The starting design is an 87-residue minibinder directed against the ribonuclease VapC from Actinomycetes.

Target sequence: MIATVLDTGPVVAALNANDRRHAECASLPVSLKGRRLLPSPVLTEVCWLLERWPEAEAPFLEQVARGTFELVRLTSADLNRMAELVRRYADFPFGSVDASVIAIAERFRVDRVATIDRRHFSVVRPSHVPALTLLP

Starting binder sequence: MSSLSSAEIRLEGRRVIIRLQGGAAEVIEAFSRLVRREPPSIRFFLFPDGNLIIITVAPGPGAEEALERIRRELAESIEYLARLARQ

Backbone model:
């Protein structure tokens, strides 16, 4: 299956030209082939970062509503896996939003993750593949 | 091969809304020509999947005048490019 799990950074960078990584991410909402999986904690984090710009937050919600990003809810199994990851990488630290990206990638058997924080995602050892492919 | 066929430019409150009739590639190209790196009070938001560009200006003295100037300048630029694409 062709799919990519999306972290917060690229989603915000894509829609906000003032982001210094905008140029790298601007086409991702339309150029990533296959499913573009958006973990529900990532949706919340994007909305939090956009809260002072309702004029961008509302169209972002509409973008998700029309399926440009496929919203993925967490299961009890995902939450248990996230807890393991948070404990394992406590000294990093590895936050629960990042852990949700990994748990979703594992459950869907997806090796591609879109992130601008390559340090965080290059260190993690996922359970389903030897290493994640990080985009852009 | 899609091309930009038209653009609608509206002023709504503290924002200019640009809706393009074209594909995502044309939206991204038009957006790249609109981006201004110098005035940090101006924010540019891009939604190519919805053919939407939003430009907003921070509140303050002269903000309304700046927003109207931006709307006019961008409307002229986008309309010119849209006409070229249709020829």
């Amino acid at each position: 299956m062709i799919a990519t799990v999306l972290d917060t950074g690229p989603v915000v960078a894509a829609l906000n030209a003032n982001d210094r990584r905008h140029a790298e991410c601007a086409s991702l909402p339309v150029s990533l082939k296959g499913r573009r999986l958006l973990p529900s904690p990532v949706l919340t984090e994007v909305c939090w970062l956009l809260e002072r710009w309702p004029e961008a937050e509302a169209p972002f919600l509409e973008q998700v509503a029309r399926g440009t990003f496929e919203l993925v809810r967490l299961t009890s199994a995902d939450l248990n896996r996230m807890a393991e990851l948070v404990r394992r990488y406590a000294d990093f630290p590895f936050g629960s939003v990042d852990a949700s990206v990994i748990a979703i990638a594992e459950r869907f058997r997806v090796d591609r993750v879109a992130t601008i924080d390559r340090r965080h995602f290059s260190v993690v050892r996922p359970s389903h593949v030897p290493a994640l492919t990080l985009l852009p | 091969m899609s091309s930009l066929s038209s653009a609608e430019i509206r002023l709504e409150g503290r924002r200019v809304i640009i809706r393009l009739q074209g594909g995502a590639a044309e939206v991204i190209e038009a957006f790249s020509r609109l981006v201004r790196r110098e005035p940090p009070s101006i924010r540019f938001f891009l939604f190519p999947d919805g053919n939407l560009i939003i430009i907003t200006v921070a509140p303050g003295p002269g903000a309304e005048e700046a927003l109207e100037r931006i709307r006019r300048e961008l409307a002229e630029s986008i309309e010119y490019l849209a006409r070229l694409a249709r020829q």

All structures here are computed, so every effect on binding is a prediction rather than a measurement.

The binder lays its third strand along the target, with backbone hydrogen bonds from binder Leu46 to target Leu15, from Phe44 to target Ala17, and from Ile42 and Phe44 to target Asn18. On the same strand, Phe45 and Phe47 cover a largely hydrophobic target surface that includes Leu15, Trp53, Ala56 and Pro59, while Asp49 meets target Gln63, Arg66 and Thr68. The binder's first helix flanks this strand, presenting Ala24, Ile28, Phe31 and Val35, and its fourth strand reaches target Glu55 and Pro59. Each variant is made from, and compared with, the best design so far, called the incumbent. Mutations always refer to the binder.

## Variant 1: Phe44Leu and Asp49Gly

Together, Phe44Leu and Asp49Gly are predicted to impair binding severely. In the incumbent, the Phe44 backbone bonds to target Ala17 and Asn18, while Asp49 forms a salt bridge with target Arg66 and hydrogen bonds with Gln63 and Thr68. The variant cannot be placed reliably on the target. Glycine removes the carboxylate and may loosen the strand, but the effects of the two mutations cannot be separated.

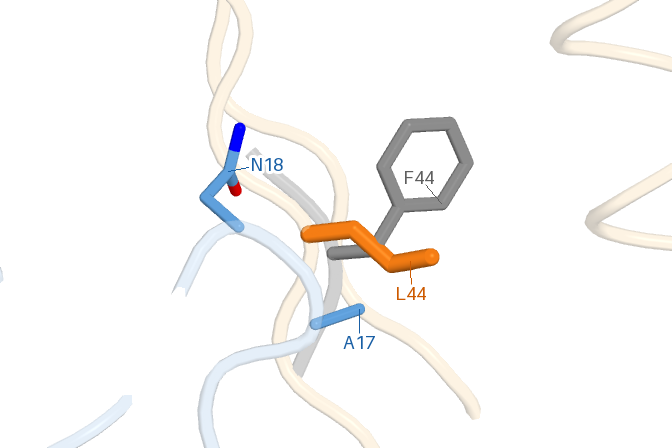
Phe44Leu beside target Ala17 and Asn18, with the old side chain in gray, the new one in orange and target residues in blue. Dashes in these pictures mark polar contacts in a single prediction; the discussion ignores those that don't recur across predictions.

## Variant 2: Phe31Asn

Phe31Asn is expected to reduce affinity. The phenylalanine extends from the first helix to rest against target Ala17 and His22. A small, polar amide probably cannot cover that surface, although the variant's modelled placement is too uncertain to show its contacts.

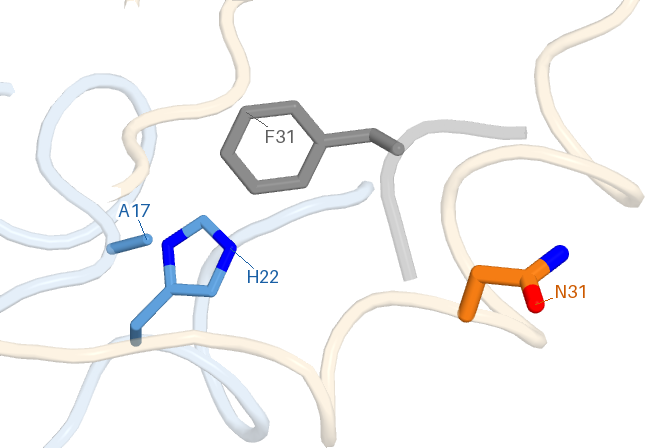
Phe31Asn, with the variant laid onto the earlier design's pose, near target Ala17 and His22.

## Variant 3: Phe45Leu

With Phe45Leu, computed binding goes down sharply. Phe45 sits in the middle of the third strand, contacting target Leu15, Asn16, Trp53 and Ala56, and no dependable binding geometry emerges without it. Leucine is also hydrophobic, which suggests that the size or flat face of the ring matters.

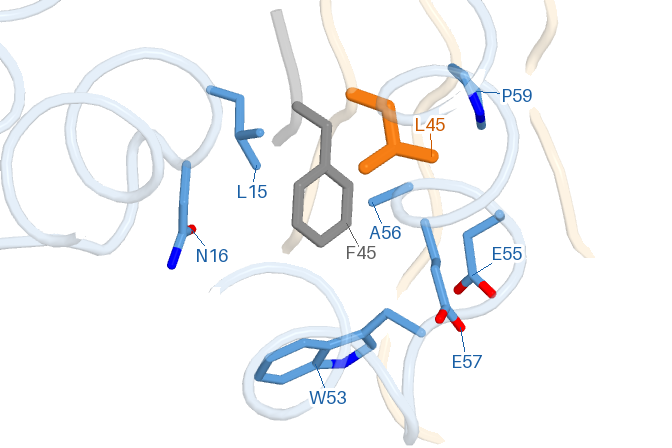
Phe45Leu, superposed on the earlier design's pose, among target residues including Leu15, Asn16, Trp53 and Ala56.

## Variant 4: Phe45Met

The Phe45Met variant is expected to be a much weaker binder. Methionine is flexible and might adapt to the surface between target Leu15 and Trp53, yet the complex is again poorly defined. Both replacements thus point to a preference for an aromatic side chain, and the starting design remains the incumbent.

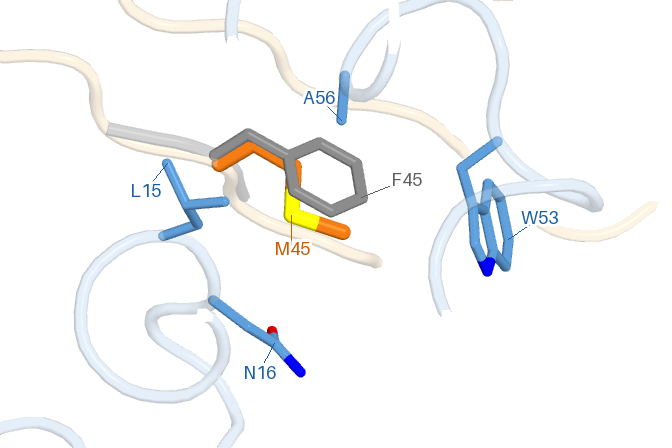
Phe45Met with target Leu15, Asn16, Trp53 and Ala56.

## Variant 5: Arg43Gln

Arg43Gln is predicted to improve binding. Arginine at this third-strand position leans against target Asn18 and Trp53. Glutamine keeps both contacts and adds a hydrogen bond to target Asn16, while binder Val35 gains contact with Asn18. An amide, able both to donate and to accept hydrogen bonds, seems well matched to the asparagines of this target loop. The mutation is carried forward.

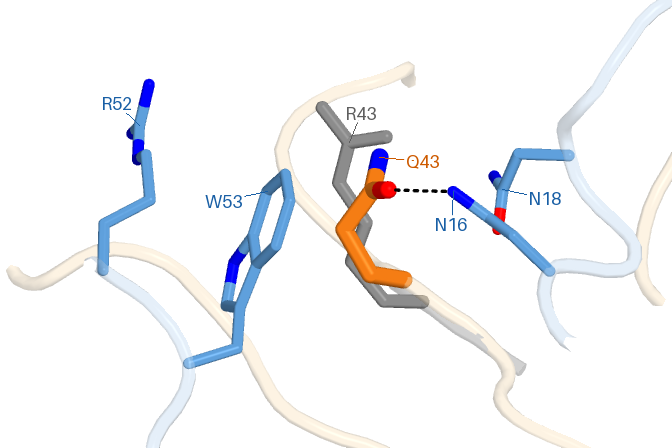
Arg43Gln with target Asn16, Asn18, Arg52 and Trp53.

## Variant 6: Leu46Met and Pro48Ile

When Leu46Met and Pro48Ile are introduced together, the modelled interaction gets much stronger. Residue 46 keeps its backbone bond to target Leu15, but its packing shifts from target Ala17 to His22. Pro48 has no persistent contact in the incumbent, whereas Ile48 meets target Val30 and forms a backbone hydrogen bond with Gln63.

Elsewhere, binder Ile28 gains contact with target Ala26 and Ser27, and Phe31 with target Ala17, though some interactions lapse, including the hydrogen bond from Asp49 to target Gln63. Replacing proline frees a backbone NH and may regularize the strand, but neither mutation can be credited alone. Both enter the incumbent.

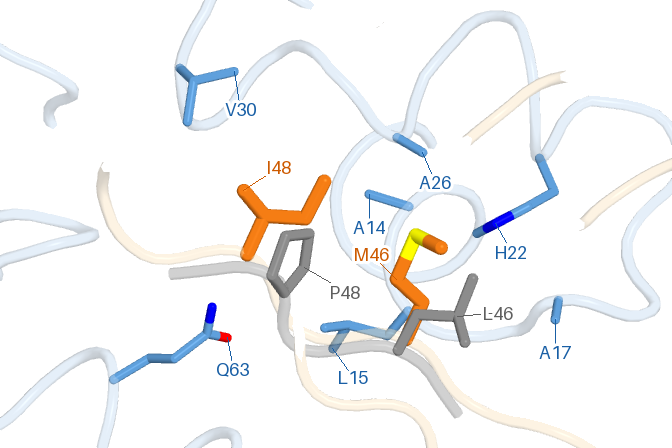
Leu46Met and Pro48Ile among target residues including Leu15, Ala17, His22, Val30 and Gln63.

## Variant 7: Ala25Leu

Ala25Leu leaves computed binding essentially unchanged. Alanine at this first-helix position makes no lasting contact, while leucine reaches target Ser27 and Val30. However, binder Ile28 loses target Ser27 and Phe45 loses target Leu15, so the mutation may only redistribute the packing. It is not retained.

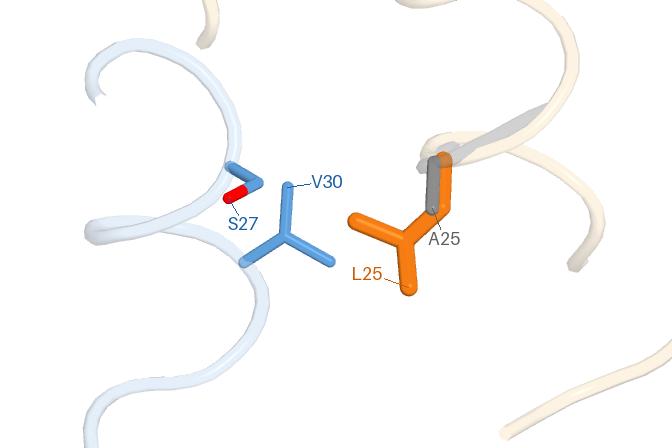
Ala25Leu beside target Ser27 and Val30.

## Variant 8: Phe31Gln

Phe31Gln is predicted to impair binding. The ring's contacts with target Ala17 and His22 give way to a glancing contact with Val30, and binder Phe47 loses target Gln63. Glutamine is longer than the asparagine tried earlier, so extra reach apparently does not make an amide suitable here.

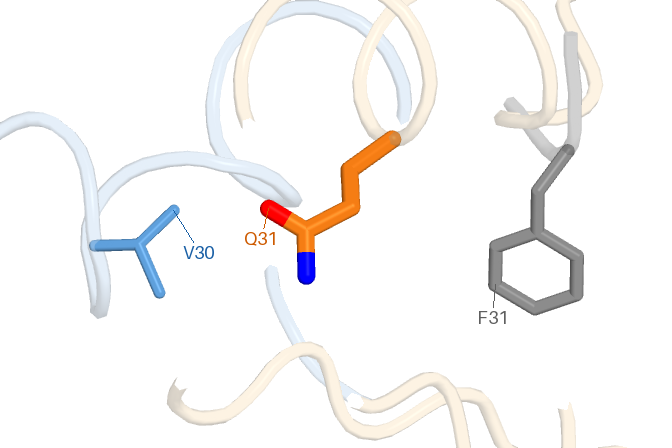
Phe31Gln near target Val30, with the old binder laid onto the new pose.

## Variant 9: Met46Ala

Computed binding goes down with Met46Ala. The backbone bond to target Leu15 survives, but a methyl group cannot reach target His22. Binder Phe31 also loses His22, and Ile28 loses target Ser27, suggesting that a bulky side chain on the strand helps seat the neighbouring helix.

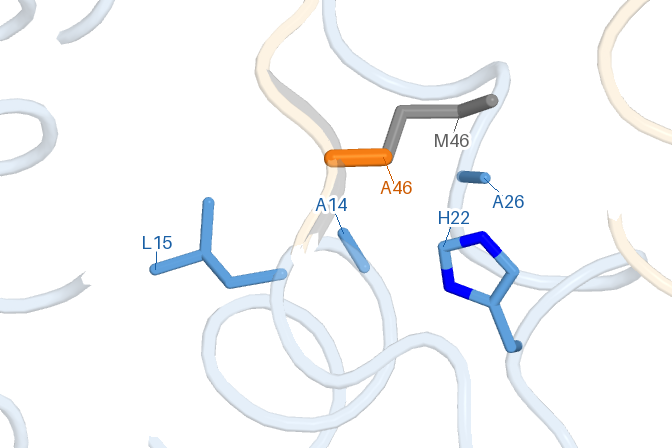
Met46Ala with target Ala14, Leu15, His22 and Ala26.

## Variant 10: Arg15Lys

Arg15Lys is expected to leave affinity about the same. Binder Arg15, on the second strand, no longer contacts target Glu55 in the incumbent, and lysine finds no stable partner either. The exchange also conserves charge, which fits the neutral result. Arginine stays.

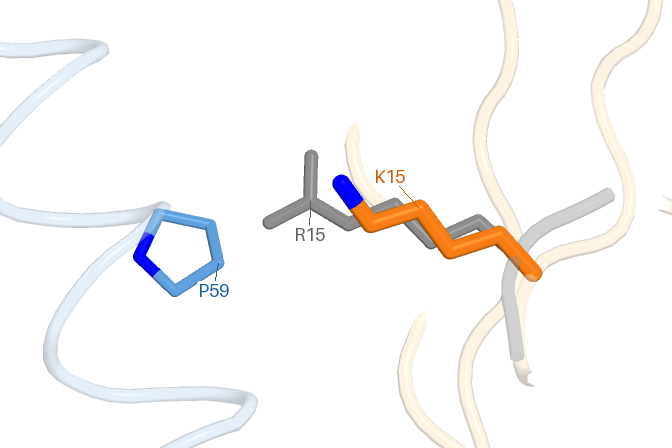
Arg15Lys with target Pro59.

## Variant 11: Met1Leu and Ile28Gln

The variant combining Met1Leu and Ile28Gln is expected to be a weaker binder. Residue 1 has no consistent target contact in either form. Ile28 spans target Ala23, Ala26 and Ser27, whereas glutamine retains only Ala26, and binder Phe31 and Met46 both lose target His22. New contacts with target Glu55 and Arg66 evidently do not compensate. Position 28 is the likelier cause, although this pair does not isolate it.

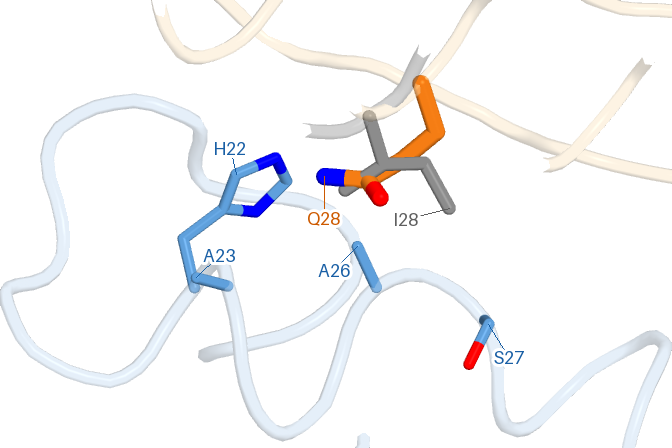
Ile28Gln against target His22, Ala23, Ala26 and Ser27.

## Variant 12: Met46Leu and Ala58Leu

With Met46Leu and Ala58Leu, the modelled interaction holds about level. Leu46 preserves the backbone bond to target Leu15 and the contact with His22. In a binder loop, Ala58 only grazes target Trp53 and Glu55, while Leu58 settles against Glu55. Binder Ser32 and Pro40 gain hydrogen bonds to the target, but Phe31 loses target His22 and Gln43 loses target Trp53. These changes may cancel, and neither mutation is kept.

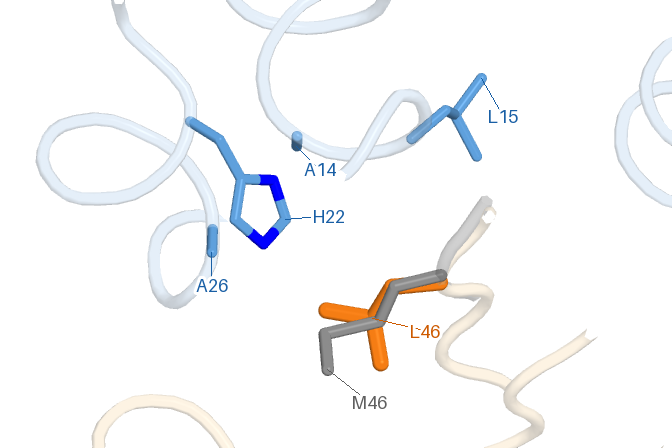
Met46Leu with target Ala14, Leu15, His22 and Ala26.

## Variant 13: Gln43Leu

Gln43Leu is expected to reduce affinity greatly. In the incumbent, Gln43 hydrogen-bonds to target Asn16 and Asn18 and lies against Trp53. Leucine, similar in size but nonpolar, keeps only the tryptophan contact. Taken with Arg43Gln, this suggests that the position depends on well-placed hydrogen bonds more than on packing alone.

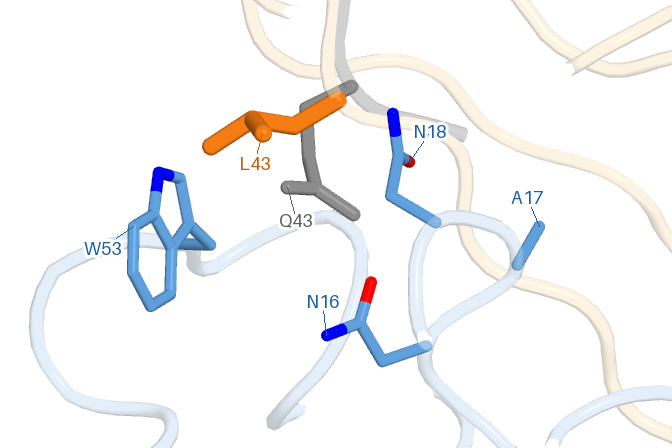
Gln43Leu with target Asn16, Ala17, Asn18 and Trp53.

## Variant 14: Ile53Leu

Ile53Leu makes no appreciable difference to computed binding. Neither isomer engages the target from this fourth-strand position. Binder Asp49 loses its hydrogen bond to target Thr68, hinting that this bond contributes little by itself. The incumbent stands.

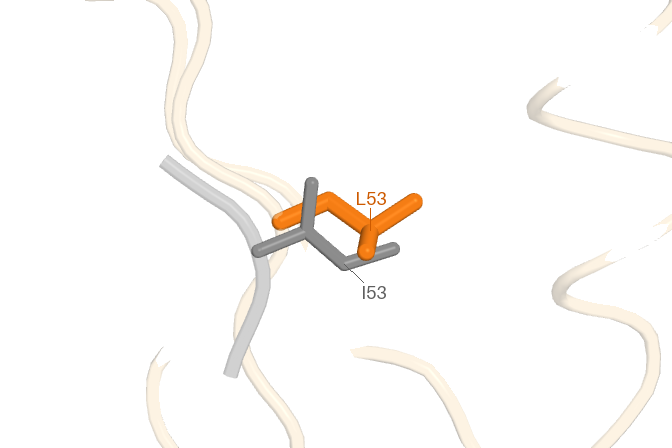
Ile53Leu, with no target residue close enough to be drawn.

## Variant 15: Ile28Thr

The modelled interaction gets weaker with Ile28Thr. Threonine shares isoleucine's branching but is shorter and polar. Packing against target Ala23, Ala26 and Ser27 dwindles to marginal contact with His22, Ala23 and Ala26, and binder Phe31 loses His22. In line with the Ile28Gln variant, this helical target surface appears to need a substantial nonpolar partner.

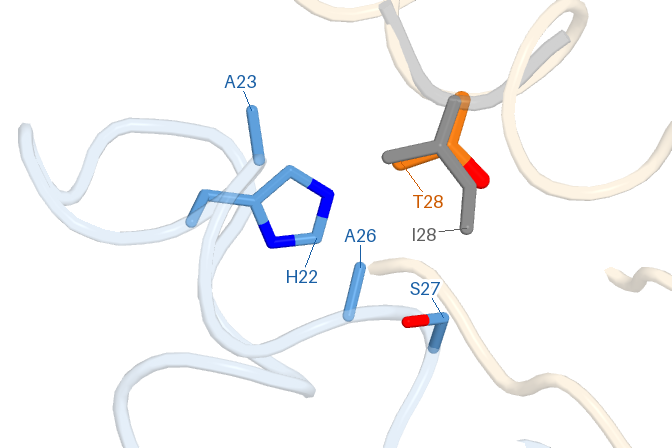
Ile28Thr against target His22, Ala23, Ala26 and Ser27.

## Variant 16: Glu29Lys

Glu29Lys is predicted to neither improve nor impair binding. Glutamate on the first helix merely brushes target Ala23, and lysine makes no sustained contact. Tolerance of a charge reversal suggests that the position is peripheral, and the mutation is not adopted.

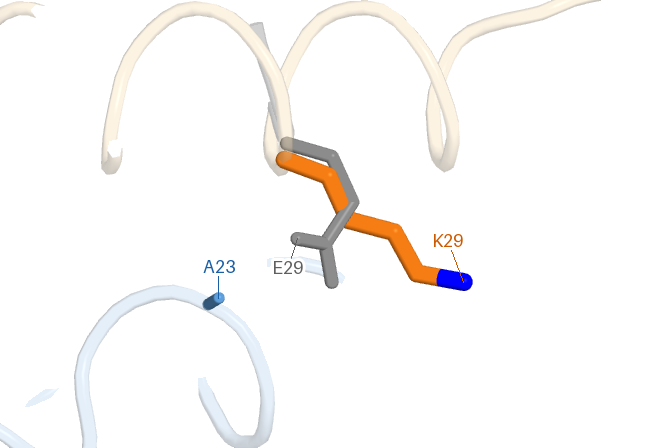
Glu29Lys near target Ala23.

## Variant 17: Ala58Ile

Ala58Ile is expected to enhance affinity. Where alanine scarcely reaches target Trp53 and Glu55, isoleucine lies against both, and binder Phe45 gains contacts with target Asn16 and Leu50. The larger side chain probably extends the hydrophobic cluster around the tryptophan. Leucine here contacted only Glu55, so shape may matter too, although Met46Leu clouds that comparison. Ala58Ile joins the incumbent.

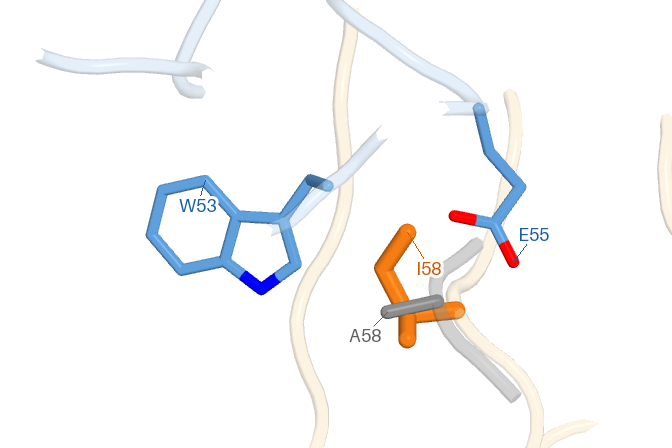
Ala58Ile beside target Trp53 and Glu55.

## Variant 18: Phe31His

Computed binding stays about the same with Phe31His. Histidine remains near target Ala17 and His22, though it touches them more lightly than phenylalanine does. Since both amides were unfavourable here, a flat aromatic ring may matter more than hydrophobicity as such. Phenylalanine is retained.

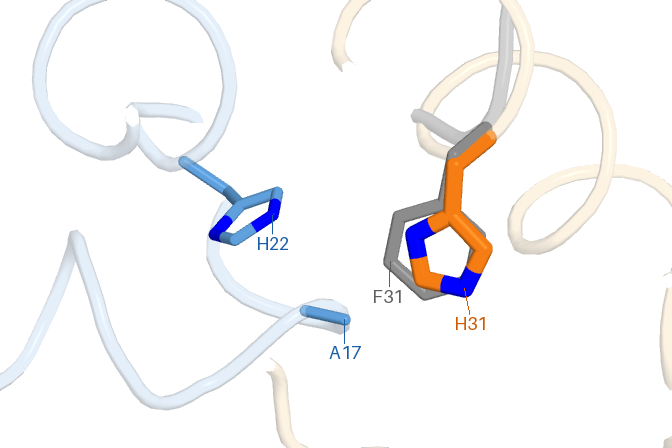
Phe31His beside target Ala17 and His22.

## Variant 19: Gly60Glu

Gly60Glu is predicted to impair binding. This loop glycine has no regular target contact, and glutamate only skims target Arg52. Binder Arg14 gains a salt bridge to target Glu55 and Ile48 gains contact with target Val30, while Gln43 and Phe47 lose packing against target Asn18 and Gln63, respectively. These mixed changes do not clearly explain the result, though the loop may rely on glycine's conformational freedom.

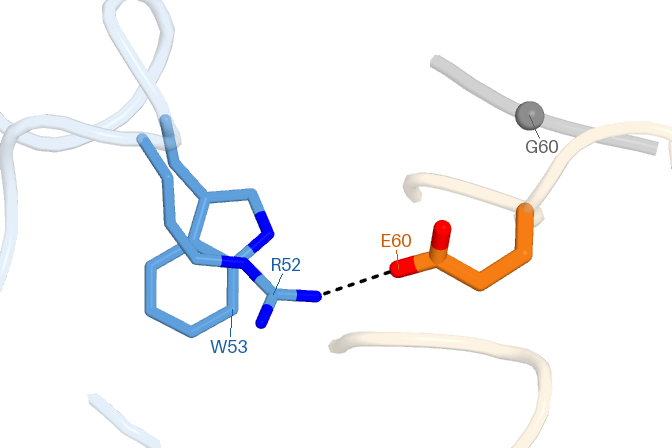
Gly60Glu near target Arg52 and Trp53, with the old binder laid onto the new pose.

## The resulting design and the target's preferences

The best design overall is variant 17, which carries Arg43Gln, Leu46Met, Pro48Ile and Ala58Ile. It is expected to be a much stronger binder than the starting design, and its interface is modelled with confidence.

Final binder sequence: MSSLSSAEIRLEGRRVIIRLQGGAAEVIEAFSRLVRREPPSIQFFMFIDGNLIIITVIPGPGAEEALERIRRELAESIEYLARLARQ

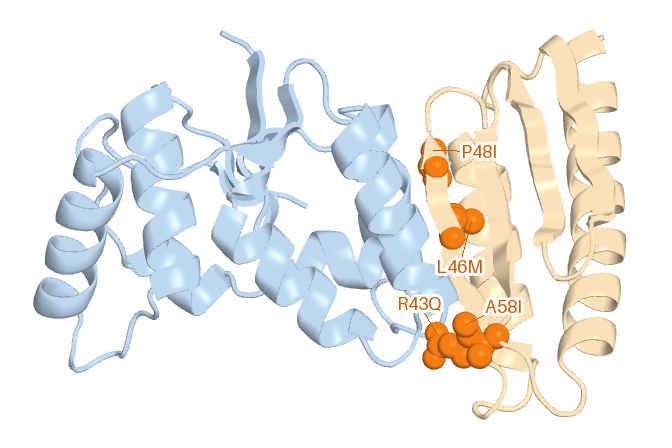
The whole final complex, with the target in pale blue, the binder in pale orange and side chains that differ from the start as orange spheres.

The predictions favor a binder whose strand pairs with the target backbone at Leu15 and Ala17 and whose side chains match the surfaces alongside. On that strand, they favor glutamine at 43 for target Asn16 and Asn18, phenylalanine at 45 for the hydrophobic patch around target Trp53, and a bulky nonpolar residue at 46 against target His22, with methionine there best supported in combination with isoleucine at 48. Binder Phe44, Phe47 and Asp49 also carry contacts, though none was tested alone. Around the strand, the preferred residues are isoleucine at 28, an aromatic ring at 31 and isoleucine at 58.

The predictions disfavor leucine or methionine at 45, leucine at 43, alanine at 46, polar residues at 28, amides at 31, glutamate at 60, and the pairing of Phe44Leu with Asp49Gly. The mutations tried at binder positions 15, 25, 29 and 53 make little difference. Predicted gains come instead from refining the fit of the central strand and the loop residue beside it while keeping the backbone pairing intact.